# An antibody Fv against feruloyl esterase

The starting design is an antibody Fv that sits against feruloyl esterase mainly through CDR-H2 and CDR-L1. All structures and effects described here come from computer prediction, and real binding may differ.

Target sequence: MSDADLPECGVARFLLLFDGPWATLIVRELLHGPRRFGELRASLPGISAHTLTSRLRMFESRGIVTRRAYPEVPPRVVYELTDLGKGLRPVLDAMNEWGASAPASAFASPHPGASPGR

Starting design: VH: QVQLQQSGGGLVQPGGSMKIFCAASGFTFEDYDMDWVRQSPEKGLEWVAEILIEINGFETYYAESVKGRFTITRDDSKSRMSLQMNSLRAEDTGIYYCSGSKKDLEYWGQGTTVTVSS VL: DIQLTQTPLSLPVSLGDQASISCRSSQSVLNQLGQNLLHWYLQKPGQSPKLLIYKASNRASGVPDRFSGSGSGTDFTLKISSVEAEDLGVYFCSQTFRWPTFGGGTKLEIK

Here is the predicted structure of the unmutated complex.
């Protein structure tokens, strides 16, 4: 996407970078410091290794994360947020606060059946 | 057509060593993390080891029961995974399956029998 | 380690019967996105295990709709609405909330 095609809205720009249920949770984990792939996967139960790899590749290409391969046997690969990525801390804090305060009813699935008093 | 073709195995004495193999075809092997799972009458199905793809440093993980004795490796140029098993014990006896992971152990090989007996 | 306990160990049925298999986890396998990381496999005689149900209730590709999974947290059930001869074998539950572990298996036997 060229600069001329970028949305004017900052929220829309954010959504171009962060897509799907795992993207912001991965950043949340990396806000705790550099992580090996295995450490990230362990902290995110249910994420497939394929999905985690795909998201980390995207974050690296977008300048959100750096990948470092240290010369060990086998090589040690570590992921770390860039300054751009670290700037998401106040966003994730706000998301967490709002989510924690939302009533349980907001998460109820649509259901059959009548409600009393209607 | 996804295929995981296994080879190796057989009878080995306690304390001995053995190497088993898994050859892949019908998919892009270098994009798949690979696992070994074994099956015995006494313990049932038991996850053994995993090796990640190259971008994640070929990082390896082992069940506690085999850690330090087993070594999982892969050769992406040959689309092949191997498990080197040293210091074998009677409880390592079983059928060893390789599995390719994009979804939680979705593809399985045919199994290779390893018998550790004096 | 998360232990998975399956009941019954053996389940003899007639063709056309409904079958129900239980899996109980020693701790919750519900993740932070509300997914239950509990899966079901069938191992037919002489074959390797094959995935039937993933994340408690989702049928894998090619699995007939007579198979259904339910449950949450620690208690899970696999149901077969009308058993066919091809369903014979051993059923395993598995969890991927932590390092994979498997239930002890339930042998489905046709009378």
């Amino acid at each position: 996407m060229s600069d001329a095609d970028l949305p004017e809205c900052g929220v829309a720009r954010f959504l171009l970078l962060f897509d799907g249920p795992w993207a912001t949770l991965i950043v949340r984990e990396l806000l705790h410091g550099p992580r090996r792939f295995g450490e990230l996967r362990a902290s995110l139960p249910g994420i497939s290794a394929h999905t985690l790899t795909s998201r980390l590749r995207m974050f690296e290409s977008r300048g959100i994360v750096t990948r470092r391969a240290y010369p060990e046997v086998p090589p040690r690969v570590v992921y770390e947020l860039t300054d751009l990525g670290k700037g998401l801390r106040p966003v994730l804090d706000a998301m967490n606060e709002w989510g924690a305060s939302a009533p349980a009813s907001a998460f109820a699935s649509p259901h059959p059946g009548a409600s009393p008093g209607r | 057509q996804v295929q995981l073709q296994q080879s190796g195995g057989g009878l080995v004495q306690p304390g001995g060593s053995m190497k088993i193999f898994c050859a892949a075809s019908g998919f892009t092997f270098e994009d798949y993390d690979m696992d070994w799972v074994r099956q015995s009458p006494e313990k049932g199905l038991e996850w053994v080891a995993e090796i990640l793809i190259e971008i994640n440093g070929f990082e390896t993980y082992y069940a506690e029961s085999v850690k330090g004795r087993f070594t999982i490796t892969r050769d992406d140029s040959k689309s092949r995974m191997s498990l080197q098993m040293n210091s074998l014990r009677a409880e390592d006896t079983g059928i060893y399956y390789c599995s390719g992971s994009k979804k939680d152990l979705e593809y399985w090989g045919q199994g290779t029998t390893v018998t550790v007996s004096s | 380690d998360i232990q998975l306990t399956q009941t019954p160990l053996s389940l003899p049925v007639s063709l056309g019967d409904q079958a129900s298999i239980s899996c109980r986890s020693s701790q919750s396998v519900l993740n932070q996105l509300g997914q239950n990381l509990l899966h079901w496999y069938l191992q037919k005689p002489g074959q390797s295990p094959k995935l039937l149900i993933y994340k408690a209730s989702n049928r894998a590709s090619g699995v007939p709709d007579r198979f259904s999974g339910s449950g949450s947290g620690t208690d899970f059930t696999l149901k077969i609405s009308s058993v066919e001869a091809e369903d014979l074998g051993v059923y395993f539950c598995s969890q991927t909330f932590r390092w994979p572990t498997f239930g002890g298996g339930t042998k489905l036997e046709i009378k």

Numbering runs sequentially along each chain. Antibody residues are marked VH or VL, and unmarked residues belong to the target.

In CDR-H2, VH L52 and VH N56 rest against F37, VH I55 lies against R57 and R67, and VH E50 and VH E59 form salt bridges with R41 and R36. In CDR-L1, VL L33 covers P21, W22 and L25, while VL Q32 hydrogen-bonds to R28 and the S43 backbone. VL N31, VL L37 and VL F97 gather around P45 in a target loop. Each mutant is compared with the current lead, which is initially this design.

## CDR-H1 and the helix at A49

Q: VH D33 only grazes A49. True or false: the VH D33E mutant is predicted to outperform the starting design in binding the target.

A: True, it is predicted to outperform it, and it becomes the current lead. VH E33 lies against A49 and hydrogen-bonds to T53 and the H50 backbone. Elsewhere, VH D31 gains a backbone hydrogen bond to H50, VH I53 meets T53, and VL W99 meets R41. Glutamate has the same charge as aspartate but is one carbon longer, and that reach probably lets it engage the helix.

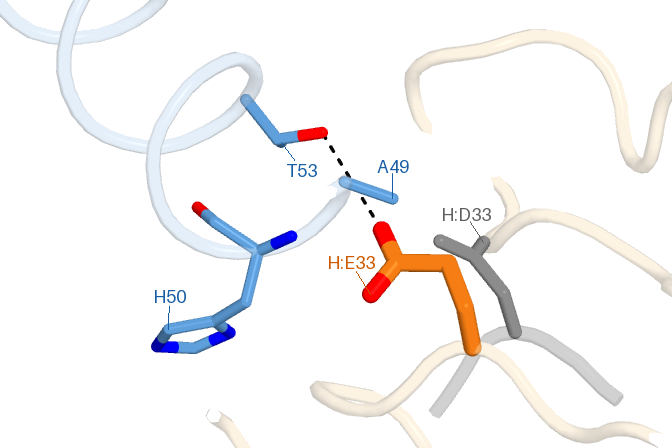
VH D33E is shown with target A49, H50 and T53, with the old side chain in gray, the new one in orange and target residues in blue. Dashes in these pictures mark polar contacts in a single prediction; the text goes by what most predictions agree on, which may be fewer bonds.

## CDR-H2 between F37, T53 and Y79

Q: VH N56 rests against F37 and hydrogen-bonds to T53 and Y79. Is the VH N56V mutant predicted to be the better binder here?

A: No, it is predicted to be worse. Valine keeps the F37 contact, but its side chain cannot hydrogen-bond to the hydroxyls of T53 and Y79. VH E59 gains a bond to the G38 backbone, while VH D31 and VH E33 lose their hydrogen bonds to the helix. The asparagine amide may therefore help position the neighboring loop too.

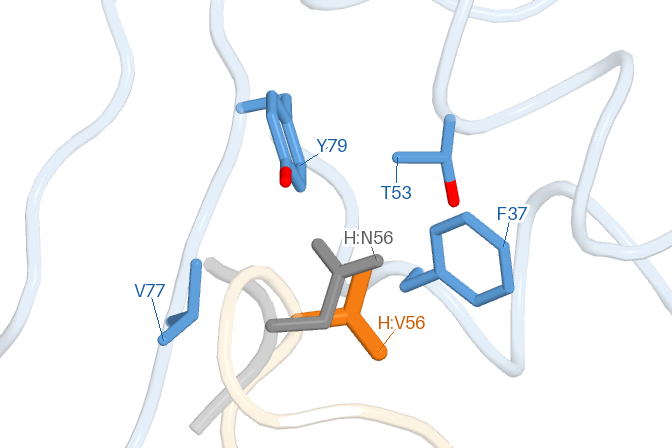
VH N56V is shown with target F37, T53, V77 and Y79.

Q: What happens to predicted binding with VH N56F, which puts an aromatic ring in place of the asparagine touching F37, T53 and Y79?

A: It gets much weaker. The mutant has no reliable modelled placement on the target, so its contacts cannot be read. Phenylalanine lacks the amide's bonding groups and is probably too bulky for this space.

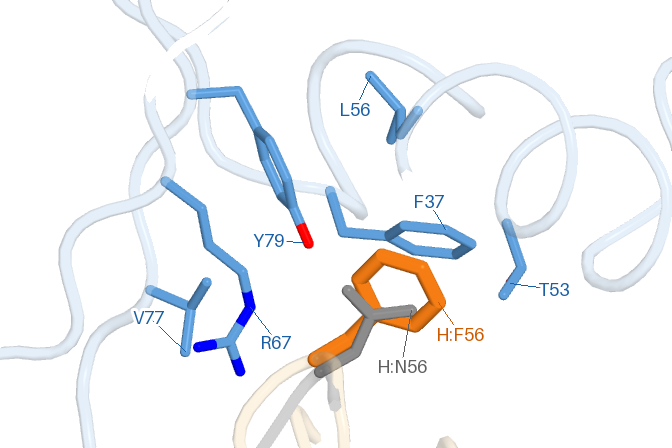
VH N56F is shown with target F37, T53, L56, R67, V77 and Y79.

Q: Arginine, like the asparagine bonded to T53 and Y79, can donate hydrogen bonds. True or false: the VH N56R mutant is expected to bind better than the current lead.

A: False, it is expected to bind far worse. Again, no dependable arrangement of the complex emerges. Arginine may be too long to place its donors where asparagine does, and it brings positive charge to a target surface already rich in arginines.

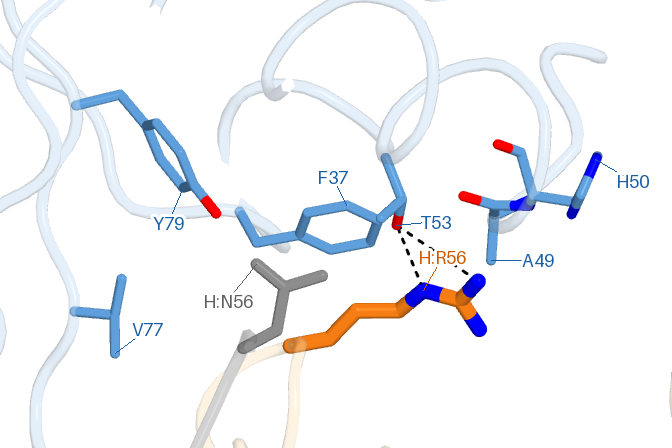
VH N56R is shown with target F37, A49, H50, T53, V77 and Y79.

## CDR-H1 near R57

Q: VH D31 makes a backbone hydrogen bond to H50. Is VH D31E predicted to give the better binder?

A: No, the two are predicted to be comparable, so the current lead stays. Glutamate keeps that bond and adds a salt bridge with R57. Such a pair may gain little if it is exposed to water, which competes for both charges.

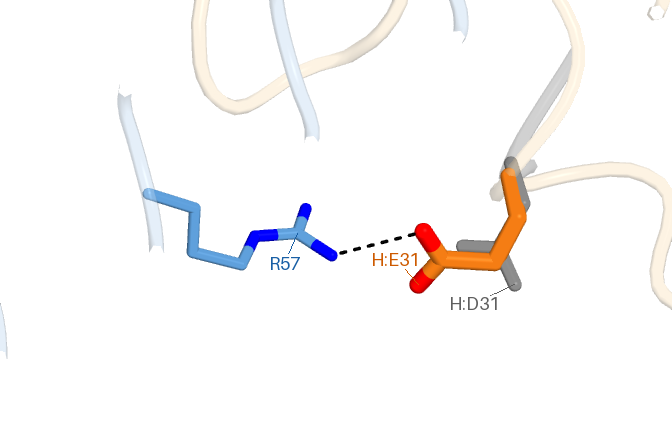
VH D31E is shown with target R57.

## CDR-L1 and the loop at P45 and G46

Q: VL L37 lies against P45 and G46. What happens to expected binding if we go with VL L37H?

A: It is roughly unchanged, and the replacement is not kept. Histidine touches G46 and hydrogen-bonds to its backbone, but leaves P45. VL F97 gains a backbone-to-backbone bond with G46, VL Q32 meets L25, and VH E33 settles against H50. Meanwhile, VL N31 loses its hold on P45. The gains and losses may simply cancel.

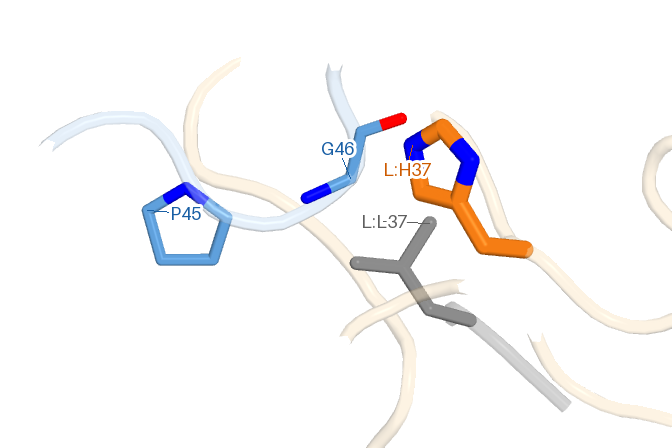
VL L37H is shown with target P45 and G46.

## CDR-H2 beside F37 and Y79

Q: VH N56K puts a flexible, charged side chain where asparagine contacts F37, T53 and Y79. True or false: this mutant is predicted to beat the current lead.

A: False, its predicted binding is far weaker, and its position on the target is uncertain. With valine, phenylalanine and arginine also falling short, the likely requirement is a side chain that is both compact and polar. Valine, the only small replacement, does the least harm.

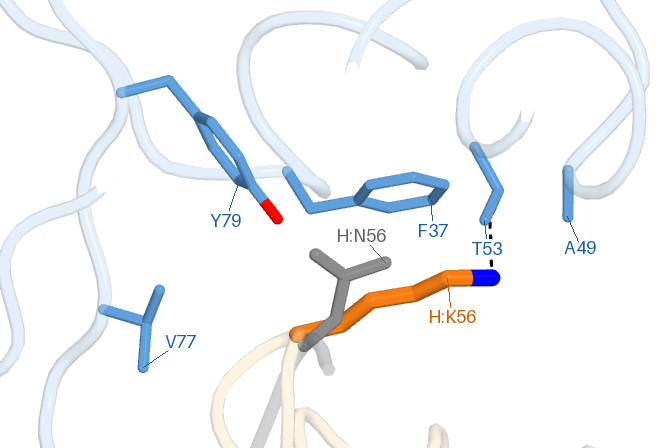
VH N56K is shown with target F37, A49, T53, V77 and Y79.

## CDR-L1 over G46

Q: VL L37 still contacts P45 and G46 in the current lead. Is the VL L37M mutant predicted to be the better binder?

A: Yes, it is predicted to be better, and the current lead becomes VH D33E/VL L37M. Methionine lies against G46 alone. VL F97 gains a backbone-to-backbone bond with G46, VH E33 settles against H50, and VL N31 moves from P45 to W22. VH K102 loses a backbone bond to S48.

Several of these shifts also occur with histidine, so they do not explain the gain by themselves. A flexible, unbranched, nonpolar side chain may fit over the glycine better than either leucine or a polar ring.

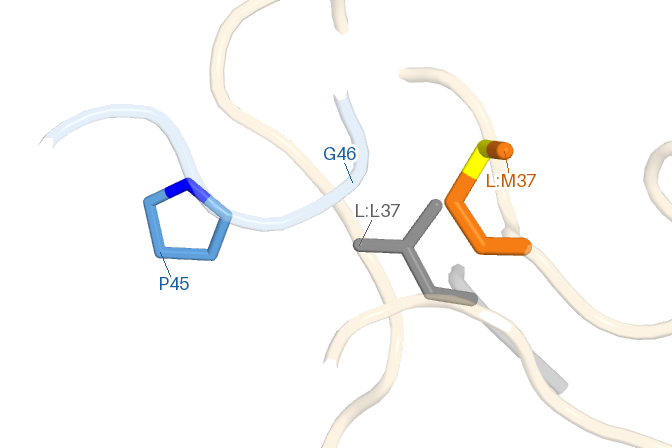
VL L37M is shown with target P45 and G46.

## CDR-H2 near R57 and R67

Q: VH I55 rests against R67 and makes a backbone hydrogen bond to it. What does VH I55E do to predicted binding?

A: It gets weaker. Glutamate keeps the backbone bond and forms a salt bridge with R57, but gives up the side-chain contact with R67. VH F58 reaches P74, and VH E59 gains contacts with R36 and G38. However, VH D31 and VH E33 lose contact with H50 or T53. The new charge pair may draw the antibody away from a better fit on the helix.

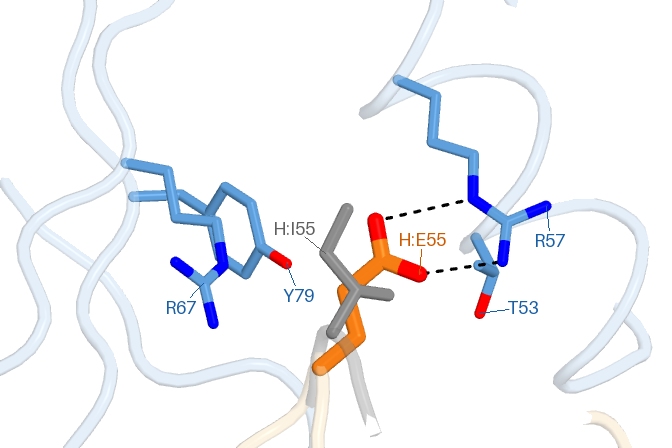
VH I55E is shown with target T53, R57, R67 and Y79.

## CDR-H3 at H50

Q: VH K102 lies against H50. True or false: the VH K102H mutant is expected to outperform the current lead.

A: False, it is expected to underperform by a wide margin. Histidine still touches H50, and VH E59 and VH Y61 gain bonds to the G38 backbone. Yet VH D31 loses its bond to H50, and VH E33 loses both its side-chain contact with H50 and its bond to T53. Lysine's length or charge may help seat the heavy chain here.

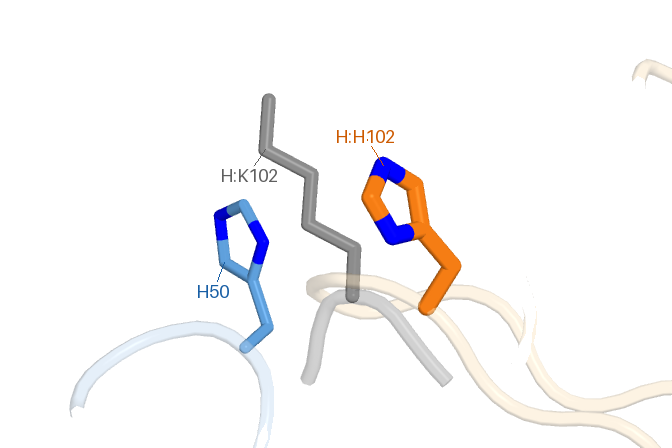
VH K102H is shown with target H50.

## CDR-L2 near R118

Q: VL R59 sits close to R118, which is also positively charged. Is VL R59K predicted to make a better binder?

A: No, predicted binding is comparable, and arginine stays. Lysine makes no lasting contact with the target. R118 ends the target chain and is probably mobile, so any repulsion may have cost little.

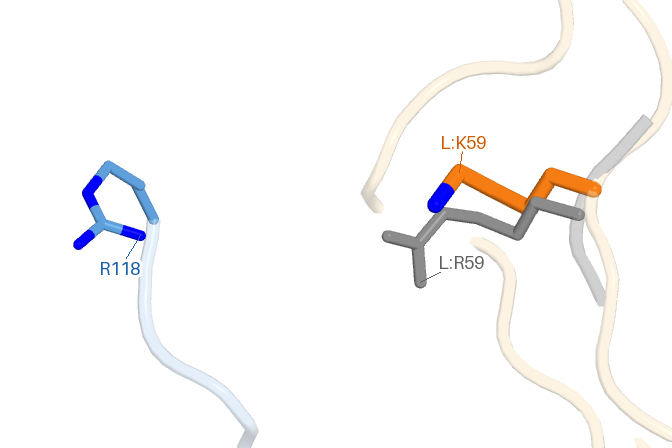
VL R59K is shown with target R118.

## The heavy chain along H50 and T53

Q: VH E33 lies against A49 and H50 and hydrogen-bonds to T53 and the H50 backbone. What happens to predicted binding with VH E33D, now that VL M37 is present?

A: It gets weaker. Aspartate only brushes A49 and H50 and makes neither bond. VH Y61 gains contact with G38, but VH D31 loses its bond to H50, VH I53 leaves T53, and VL Q32 loses its bond to S43. Glutamate's extra reach seems to matter with either leucine or methionine at VL 37.

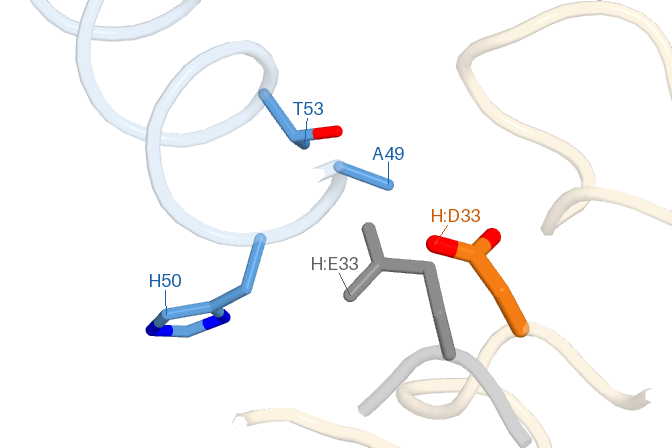
VH E33D is shown with target A49, H50 and T53.

Q: VH K102S puts a small polar residue in place of the lysine against H50. True or false: this mutant is predicted to bind better than the current lead.

A: False, it is predicted to bind far worse. Serine still touches H50 and no other contact changes, so the contacts do not explain the drop. Both serine and histidine lack lysine's long chain and dependable positive charge, either of which could matter, perhaps for the shape of CDR-H3.

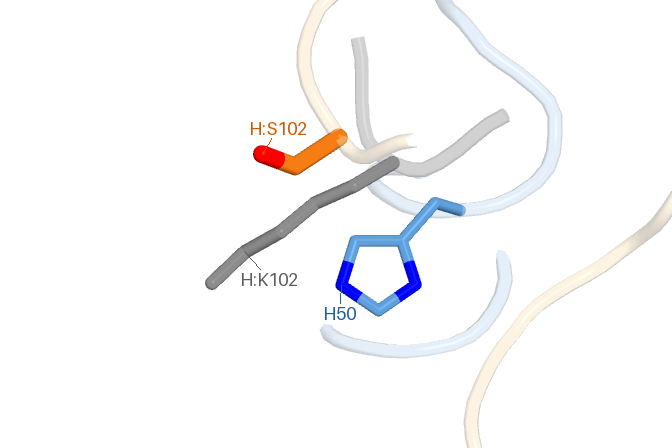
VH K102S is shown with target H50.

Q: VH I53 rests against T53. Is the VH I53L mutant predicted to be the better binder?

A: No, it is predicted to be worse. Leucine only skims T53 and R57. VL R98 gains a bond to the A42 backbone, but the bonds from VH D31 to H50, VH E33 to T53 and VH N56 to Y79 disappear. Isoleucine branches closer to the backbone than leucine, and that shape probably supports the surrounding polar contacts.

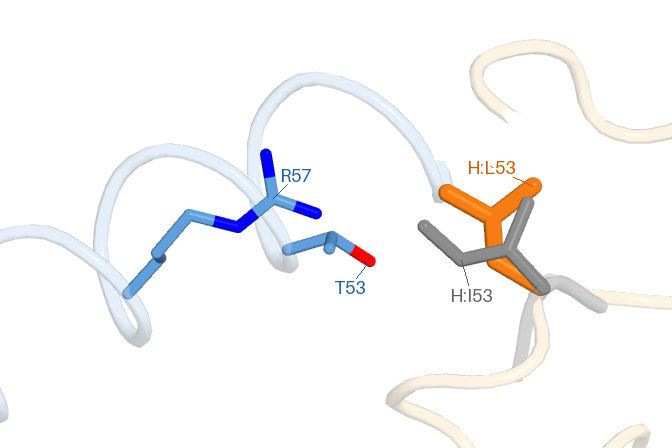
VH I53L is shown with target T53 and R57.

## What the target wants from a binder

The best design overall is VH D33E/VL L37M. It is predicted to bind far better than the starting design, though confidence in its modelled interface is only moderate.

Final design: VH: QVQLQQSGGGLVQPGGSMKIFCAASGFTFEDYEMDWVRQSPEKGLEWVAEILIEINGFETYYAESVKGRFTITRDDSKSRMSLQMNSLRAEDTGIYYCSGSKKDLEYWGQGTTVTVSS VL: DIQLTQTPLSLPVSLGDQASISCRSSQSVLNQLGQNMLHWYLQKPGQSPKLLIYKASNRASGVPDRFSGSGSGTDFTLKISSVEAEDLGVYFCSQTFRWPTFGGGTKLEIK

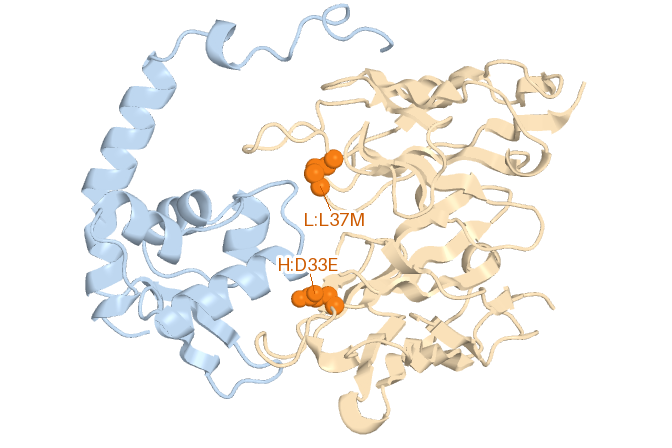
The whole final complex is shown with the target in pale blue, the binder in pale orange and the side chains that differ from the start as orange spheres.

The predictions favor a close fit to the helix carrying A49, H50 and T53. That means glutamate at VH 33 for reach, a compact amide at VH 56 to bridge T53 and Y79, isoleucine at VH 53 against T53, and lysine at VH 102 against H50. Isoleucine at VH 55 suits the neighboring R67. In the light chain, they favor flexible, nonpolar methionine at VL 37 over G46.

VH E50 pairing with R41, VH L52 against F37, and VL Q32 and VL L33 along the P21 to R28 stretch also contribute contacts, but are untested. VH 31 accepts either acidic residue, and VL 59 accepts arginine or lysine.

The predictions argue against bulky, positive or purely nonpolar side chains at VH 56, and against shortening VH E33 or VH K102. Added salt bridges to R57 bring no predicted benefit, and new contacts elsewhere do not make up for losing the hydrogen bonds to H50 and T53.